The target is a YopX protein domain-containing protein, with this sequence: MRDILFKAKRLSDGAWVEGYLYRLHDSLNPFIMLRNRHGEAYEVDPSTVCEYTGLTNRNRKKIFEGDIIRWTNWKGEQKEAPVCYDPEWNRFCVWLNGAESMGANKHLSTSGIEIISNIHDGEGGQ

Its binding site is made mostly of strands and loops, and mixes hydrophobic and charged side chains. The binder is a nanobody that starts as: QVQLQESGGGLVQAGGSLRLSCAGSGRTSLGYYMAWFRQAPGKEREFVSSITRDGKGTVYRDSVKGRFTIARDNAANAVYLQMNSLKPEDTAVYYCAALQGRRSRPYWGQGTQVTVSS

Co-folded model of the target and the binder:
């Protein structure tokens, strides 16, 4: 159902790129091929690879693994948490409670989600 | 499996400082990414700060920028949170968390109580 997409920081300048993840034979690092009509591909930092969750916010921004998101729950409380993956349930979730792993899709209104940063922001930029 | 042990919590006056530590054990380093979360009474756990595996990237929630500093010492297999200019709203149980890689669940410590009195 969802597209299989990733984002990662390209090694040359640390900028985020989004698209199809692949490896070349004997390459140390993976590449991302952009989905645009130009077919551009960039070598990326493997430690920054983030998978698309299949969710978008009201501005049509895709939400990725590792994004730090902000939203207001139905009780009016503002929340922030990184998006993570729960392998026990094979779903994306938010880091709210280690004992209560809740899928990100189950308790979030996508219209109210703001992407404020990613846990990899600042990597490689020293 | 990564085992996480927090320490350094306690009672401190507003404006004071505390340094939290998170020590890990196991066959590998503390995972790819380390983070601190906190949970105040009656509230959900919230993100505070994170640090990349190599220590070069850090993220802070807006309300702690400039007051808190996250650091790691890979030789000691530890992550630290230096908390300065503490305010009563910083009162919470602080949890260390680790992500071992893509598509892995986070590991959590047991938490350490920080109480800031006015």
């Amino acid at each position: 159902m969802r597209d299989i997409l990733f984002k990662a920081k390209r090694l040359s300048d640390g900028a985020w790129v989004e698209g199809y993840l692949y490896r070349l034979h004997d390459s140390l690092n993976p590449f991302i091929m952009l989905r645009n009509r130009h077919g551009e591909a960039y070598e990326v930092d493997p430690s920054t690879v983030c998978e698309y969750t299949g969710l978008t916010n009201r501005n049509r921004k895709k939400i990725f693994e590792g994004d730090i998101i902000r939203w207001t729950n139905w009780k009016g409380e503002q929340k922030e948490a990184p998006v993570c993956y729960d392998p026990e349930w094979n779903r994306f979730c938010v880091w709210l409670n280690g004992a209560e792993s809740m899928g990100a899709n189950k308790h979030l209104s996508t219209s109210g989600i703001e992407i404020i940063s990613n846990i990899h922001d600042g990597e490689g930029g020293q | 499996q990564v085992q996480l042990q927090e320490s350094g919590g306690g009672l401190v006056q507003a404006g004071g400082s505390l340094r939290l530590s998170c020590a890990g054990s196991g066959r590998t380093s503390l995972g790819y990414y380390m983070a601190w979360f906190r949970q105040a009474p009656g509230k959900e756990r919230e993100f505070v700060s994170s640090i990349t595996r190599d220590g070069k990237g850090t993220v802070y929630r807006d309300s702690v920028k400039g007051r808190f500093t996250i650091a790691r010492d890979n030789a000691a297999n530890a992550v630290y949170l230096q908390m300065n200019s503490l305010k009563p709203e910083d009162t919470a149980v602080y949890y260390c968390a680790a992500l071992q890689g893509r598509r892995s669940r986070p590991y959590w410590g047991q938490g350490t109580q920080v109480t800031v009195s006015s």

Numbering runs sequentially along each chain and follows no antibody scheme. At the outset, the binder's F37, L99 and W108 gather around target W95, its F47 and V59 meet target I68, and its CDR3 arginines pair with target glutamates. All structures and outcomes here are computed predictions that no experiment has checked.

Problem: In CDR3, R103 forms a salt bridge with target E51, hydrogen-bonds to E65 through backbone and to Y85, and lies near the target's like-charged R2. For the R103K mutant, which way does binding move, if at all?

Solution: No clear change is predicted, so the starting sequence remains the working design. Lysine loses the hydrogen bond to target Y85 but still rests against it, keeps the E51 and E65 links, and avoids R2. These changes may roughly balance.

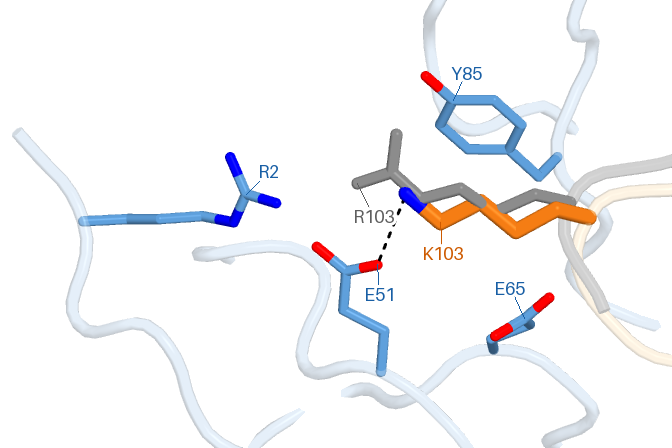
R103K, with the old side chain in gray, the new one in orange, and target R2, E51, E65 and Y85 in blue. Each close-up shows one of several predicted models, with close polar atoms joined by dashes; only those that persist from model to model count as bonds in the text.

Problem: D54 in CDR2 has no stable contact with the target. Could D54S weaken the interaction?

Solution: Unlikely; it is predicted to strengthen it greatly, and D54S joins the working design. Serine hydrogen-bonds to target E123, as binder T52 now does. Binder Y32 gains a hydrogen bond to target H120, and binder R103 a salt bridge to target E65. Removing a negative charge probably lets CDR2 settle beside E123.

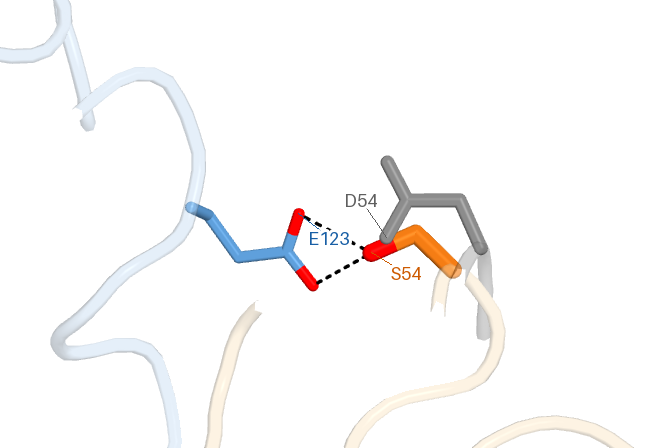
D54S with target E123.

Problem: Y32 in CDR1 lies against target H120 and hydrogen-bonds to it, while K56 in CDR2 grazes target D121, G122 and E123. After Y32L and K56S, how well does this binder bind?

Solution: Less well than before, by prediction, and neither mutation is kept. S56 hydrogen-bonds to the backbone of target G122, but L32 finds no lasting partner. Losing the hold on H120 may be the cost, though the two effects cannot be separated.

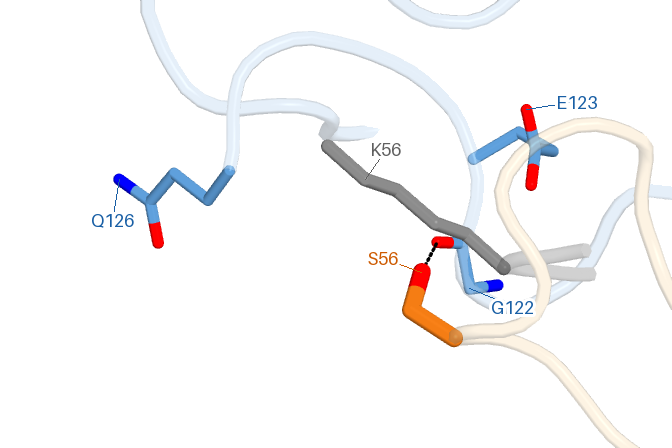
K56S with target G122, E123 and Q126.

Problem: Y32N alone replaces the binder ring that meets target H120 with a small amide. What is the direction of any change in binding?

Solution: Downward: predicted binding deteriorates, and Y32 stays. Asparagine makes no stable contact, and binder T58 and V59 let go of target D121 and I119, respectively. Neither leucine nor asparagine engages H120, which suggests that tyrosine's reach and hydroxyl matter.

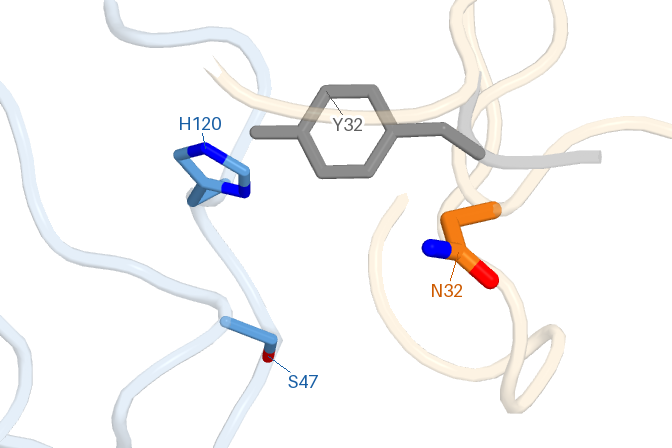
Y32N with target S47 and H120.

Problem: In CDR3, Q100 has no persistent target contact and P106 leans on target W95. Could Q100L with P106A weaken the interaction?

Solution: Unlikely; the pair is expected to strengthen it, and both are carried forward. A106 still meets W95, and L100 remains without a partner. Binder E44 is no longer near the like-charged target E100, but binder R105 loses a salt bridge to target D86. The contacts neither explain the gain clearly nor assign it to one mutation.

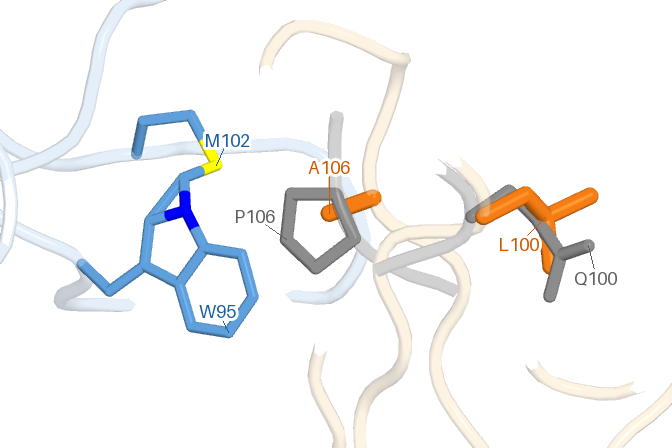
P106A and Q100L with target W95 and M102.

Problem: Binder R103 now forms salt bridges with both target E51 and E65 while resting on Y85. After R103K in this setting, how well does the binder bind?

Solution: The prediction is less well than before, so arginine stays. Lysine keeps E51 and Y85 but loses the bridge to E65. Arginine's broad charged group probably spans both glutamates better, which may have mattered little before the E65 salt bridge formed.

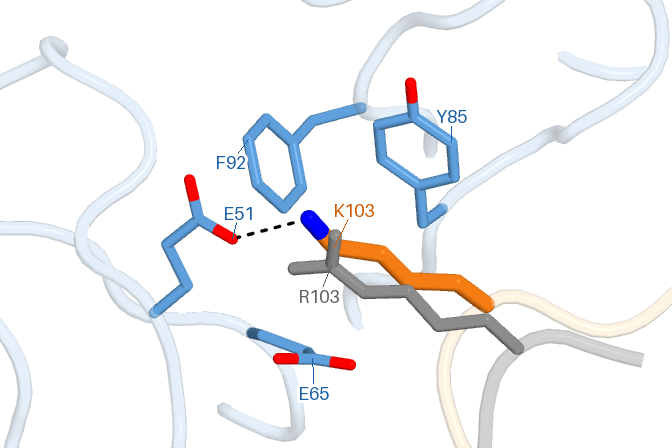
R103K with target E51, E65, Y85 and F92.

Problem: Y33 in CDR1 sits against target W95 and I119. For the Y33L mutant, which way does binding move, if at all?

Solution: Upward: modelled binding improves, and Y33L enters the working design. Leucine keeps both contacts, while binder A35 reaches target W95 and binder F37 shifts from target P82 to L96. A smaller hydrophobic side chain may let this patch fit more snugly.

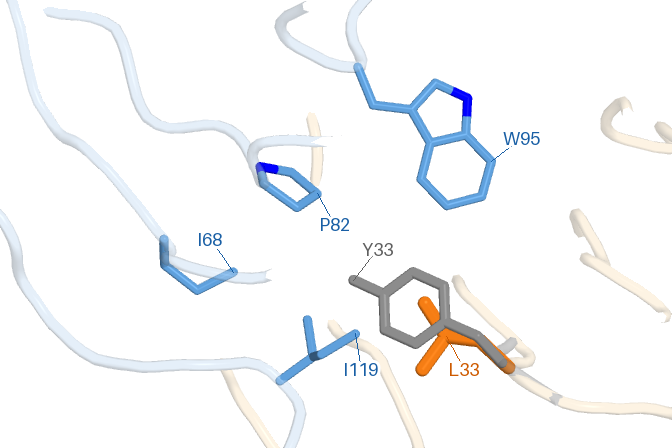
Y33L with target I68, P82, W95 and I119.

Problem: Binder S54 hydrogen-bonds to target E123. Could S54D, a return to the starting residue, weaken the interaction?

Solution: Yes, it is predicted to weaken it, and serine stays. Aspartate has no stable contact, and binder T52 and K56 also lose E123. This fits repulsion between two carboxylates.

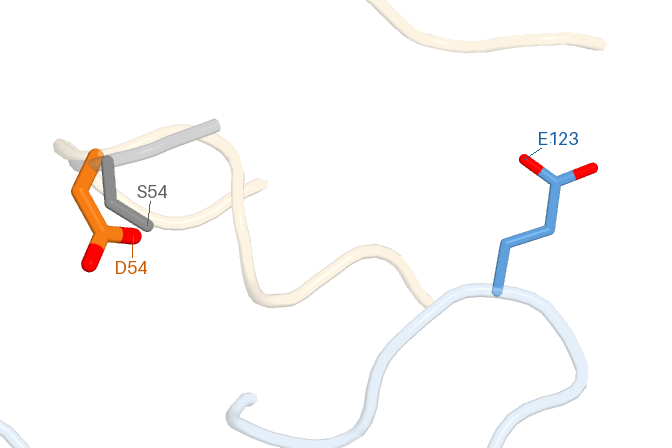
S54D with target E123.

Problem: G57 in CDR2 only brushes target I119, H120, D121 and E123, and R105 in CDR3 grazes target P87. After G57L and R105K, how well does this binder bind?

Solution: Far less well, according to the model, so both are dropped. K105 stays marginal. L57 presses on target H120 and G122, while binder T52 loses target H120 and E123. Leucine may crowd T52 out, although the lysine could also contribute.

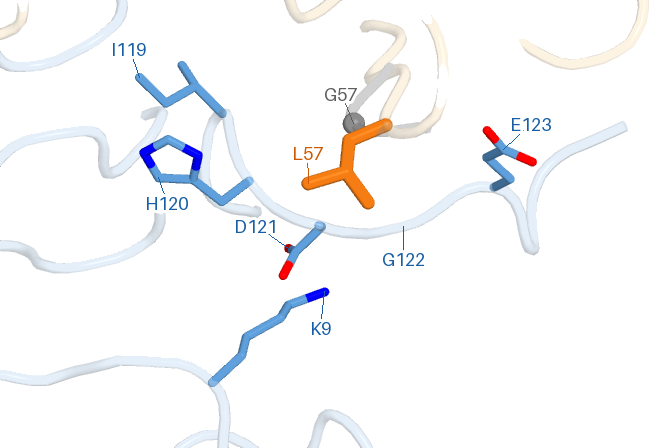
G57L with target I119, H120, D121, G122 and E123.

Problem: Binder K56 rests on target E123, and binder G57 skims the same loop. For the mutant carrying K56A and G57N, what is the direction of any change in binding?

Solution: Steeply downward in the prediction, and the working design is unchanged. A56 hardly reaches the target. N57 hydrogen-bonds to the backbone of target H120, but binder T52 and S54 both lose their bonds to target E123. The new bond probably cannot repay that loss, whichever mutation causes it.

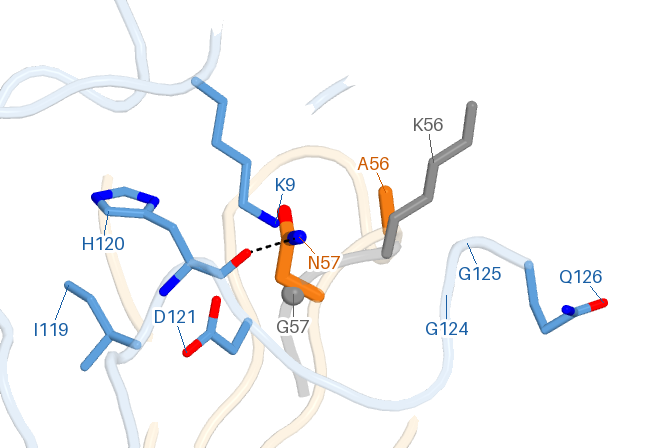
G57N and K56A with target residues including I119, H120, D121, G124 and G125.

Problem: Binder R103 bridges target E51 and E65 and lies against Y85. Could R103H weaken the interaction?

Solution: Yes, weaker binding is expected, and arginine is retained. Histidine touches Y85 and hydrogen-bonds to E65 but forms neither salt bridge, likely because it is shorter and mostly uncharged.

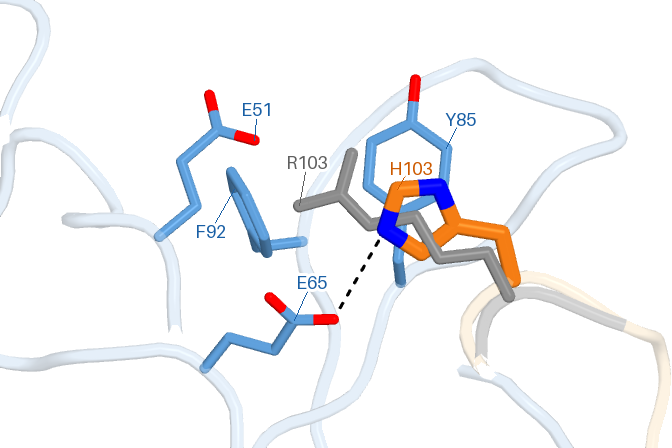
R103H with target E51, E65, Y85 and F92.

Problem: Binder K56 lies against target E123. After K56Y, how well does this binder bind?

Solution: About as well as before, by prediction, so the working design keeps lysine. Tyrosine makes the same contact, suggesting that positive charge is not essential here.

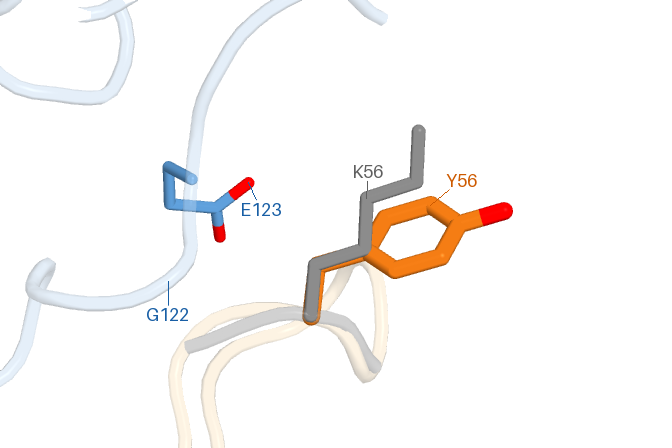
K56Y with target G122 and E123.

Problem: T52 in CDR2 touches target H120 and hydrogen-bonds to E123. For the T52Y mutant, which way does binding move, if at all?

Solution: Downward: computed binding deteriorates sharply, and threonine stays. The model cannot place this mutant reliably, so its contacts are unknown. The ring may simply be too large for the space.

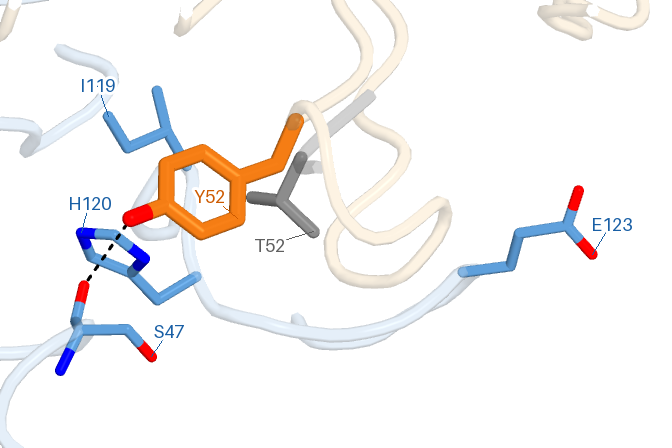
T52Y with target S47, I119, H120 and E123.

Problem: Binder S54 hydrogen-bonds to target E123, and binder R103 engages target E51, E65 and Y85. Could S54Y with R103Y weaken the interaction?

Solution: Yes, a large loss is predicted, and neither is adopted. Y54 has no lasting contact, and binder T52 and K56 lose E123. Y103 keeps target Y85 and hydrogen-bonds to E51, but cannot form salt bridges. Both polar patches probably suffer, in unknown proportion.

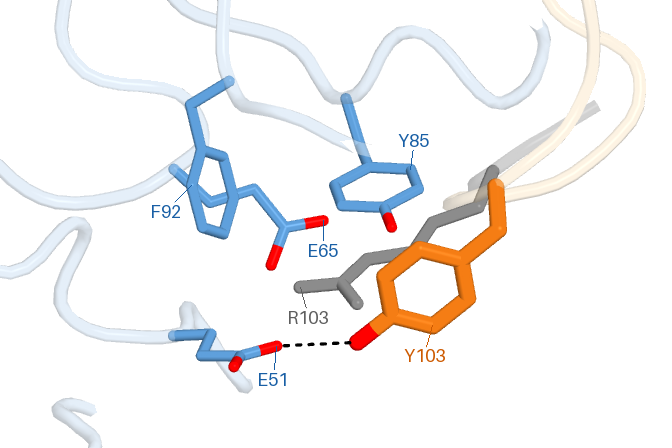
R103Y with target E51, E65, Y85 and F92.

Problem: Binder T52 holds target H120 and E123, which binder G57 only brushes. After T52V and G57D, how well does this binder bind?

Solution: Much less well in the model, so both are set aside. V52 only skims target I119 and H120, D57 leans on H120, and binder S54 and K56 lose target E123. The missing hydroxyl, the added negative charge, or both may be responsible.

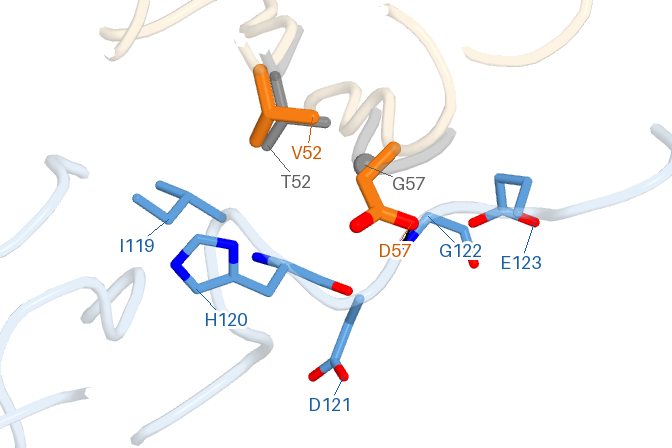
G57D and T52V with target I119, H120, D121, G122 and E123.

The best design overall carries Y33L, D54S, Q100L and P106A. It is predicted to bind far better than the start, with a confidently modelled interface. Its sequence is: QVQLQESGGGLVQAGGSLRLSCAGSGRTSLGYLMAWFRQAPGKEREFVSSITRSGKGTVYRDSVKGRFTIARDNAANAVYLQMNSLKPEDTAVYYCAALLGRRSRAYWGQGTQVTVSS

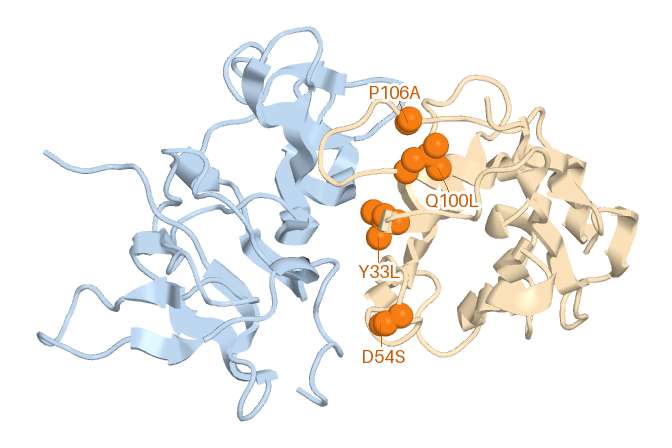
The whole final complex, with the target in pale blue, the binder in pale orange, and the side chains that differ from the start as orange spheres.

The predictions favor a hydrophobic surface around target W95, supplied by binder L33, A35, F37, A97, L99, A106 and W108, with leucine preferred to tyrosine at 33. Binder F47 and V59 cover target I68, and binder E44 and D62 pair with target K79 and R70, though these positions are untested. For target E51 and E65, the predictions favor arginine at binder position 103 over lysine or histidine once both salt bridges are available.

At the target loop bearing H120 and E123, they favor tyrosine at binder position 32 and small hydroxyl side chains at 52 and 54, while 56 accepts lysine or tyrosine. Glycine looks safest at 57, although it is only ever replaced alongside another mutation. They argue against negative charge at 54, bulk at 52, and new contacts that come at the expense of the hydrogen bonds to target E123.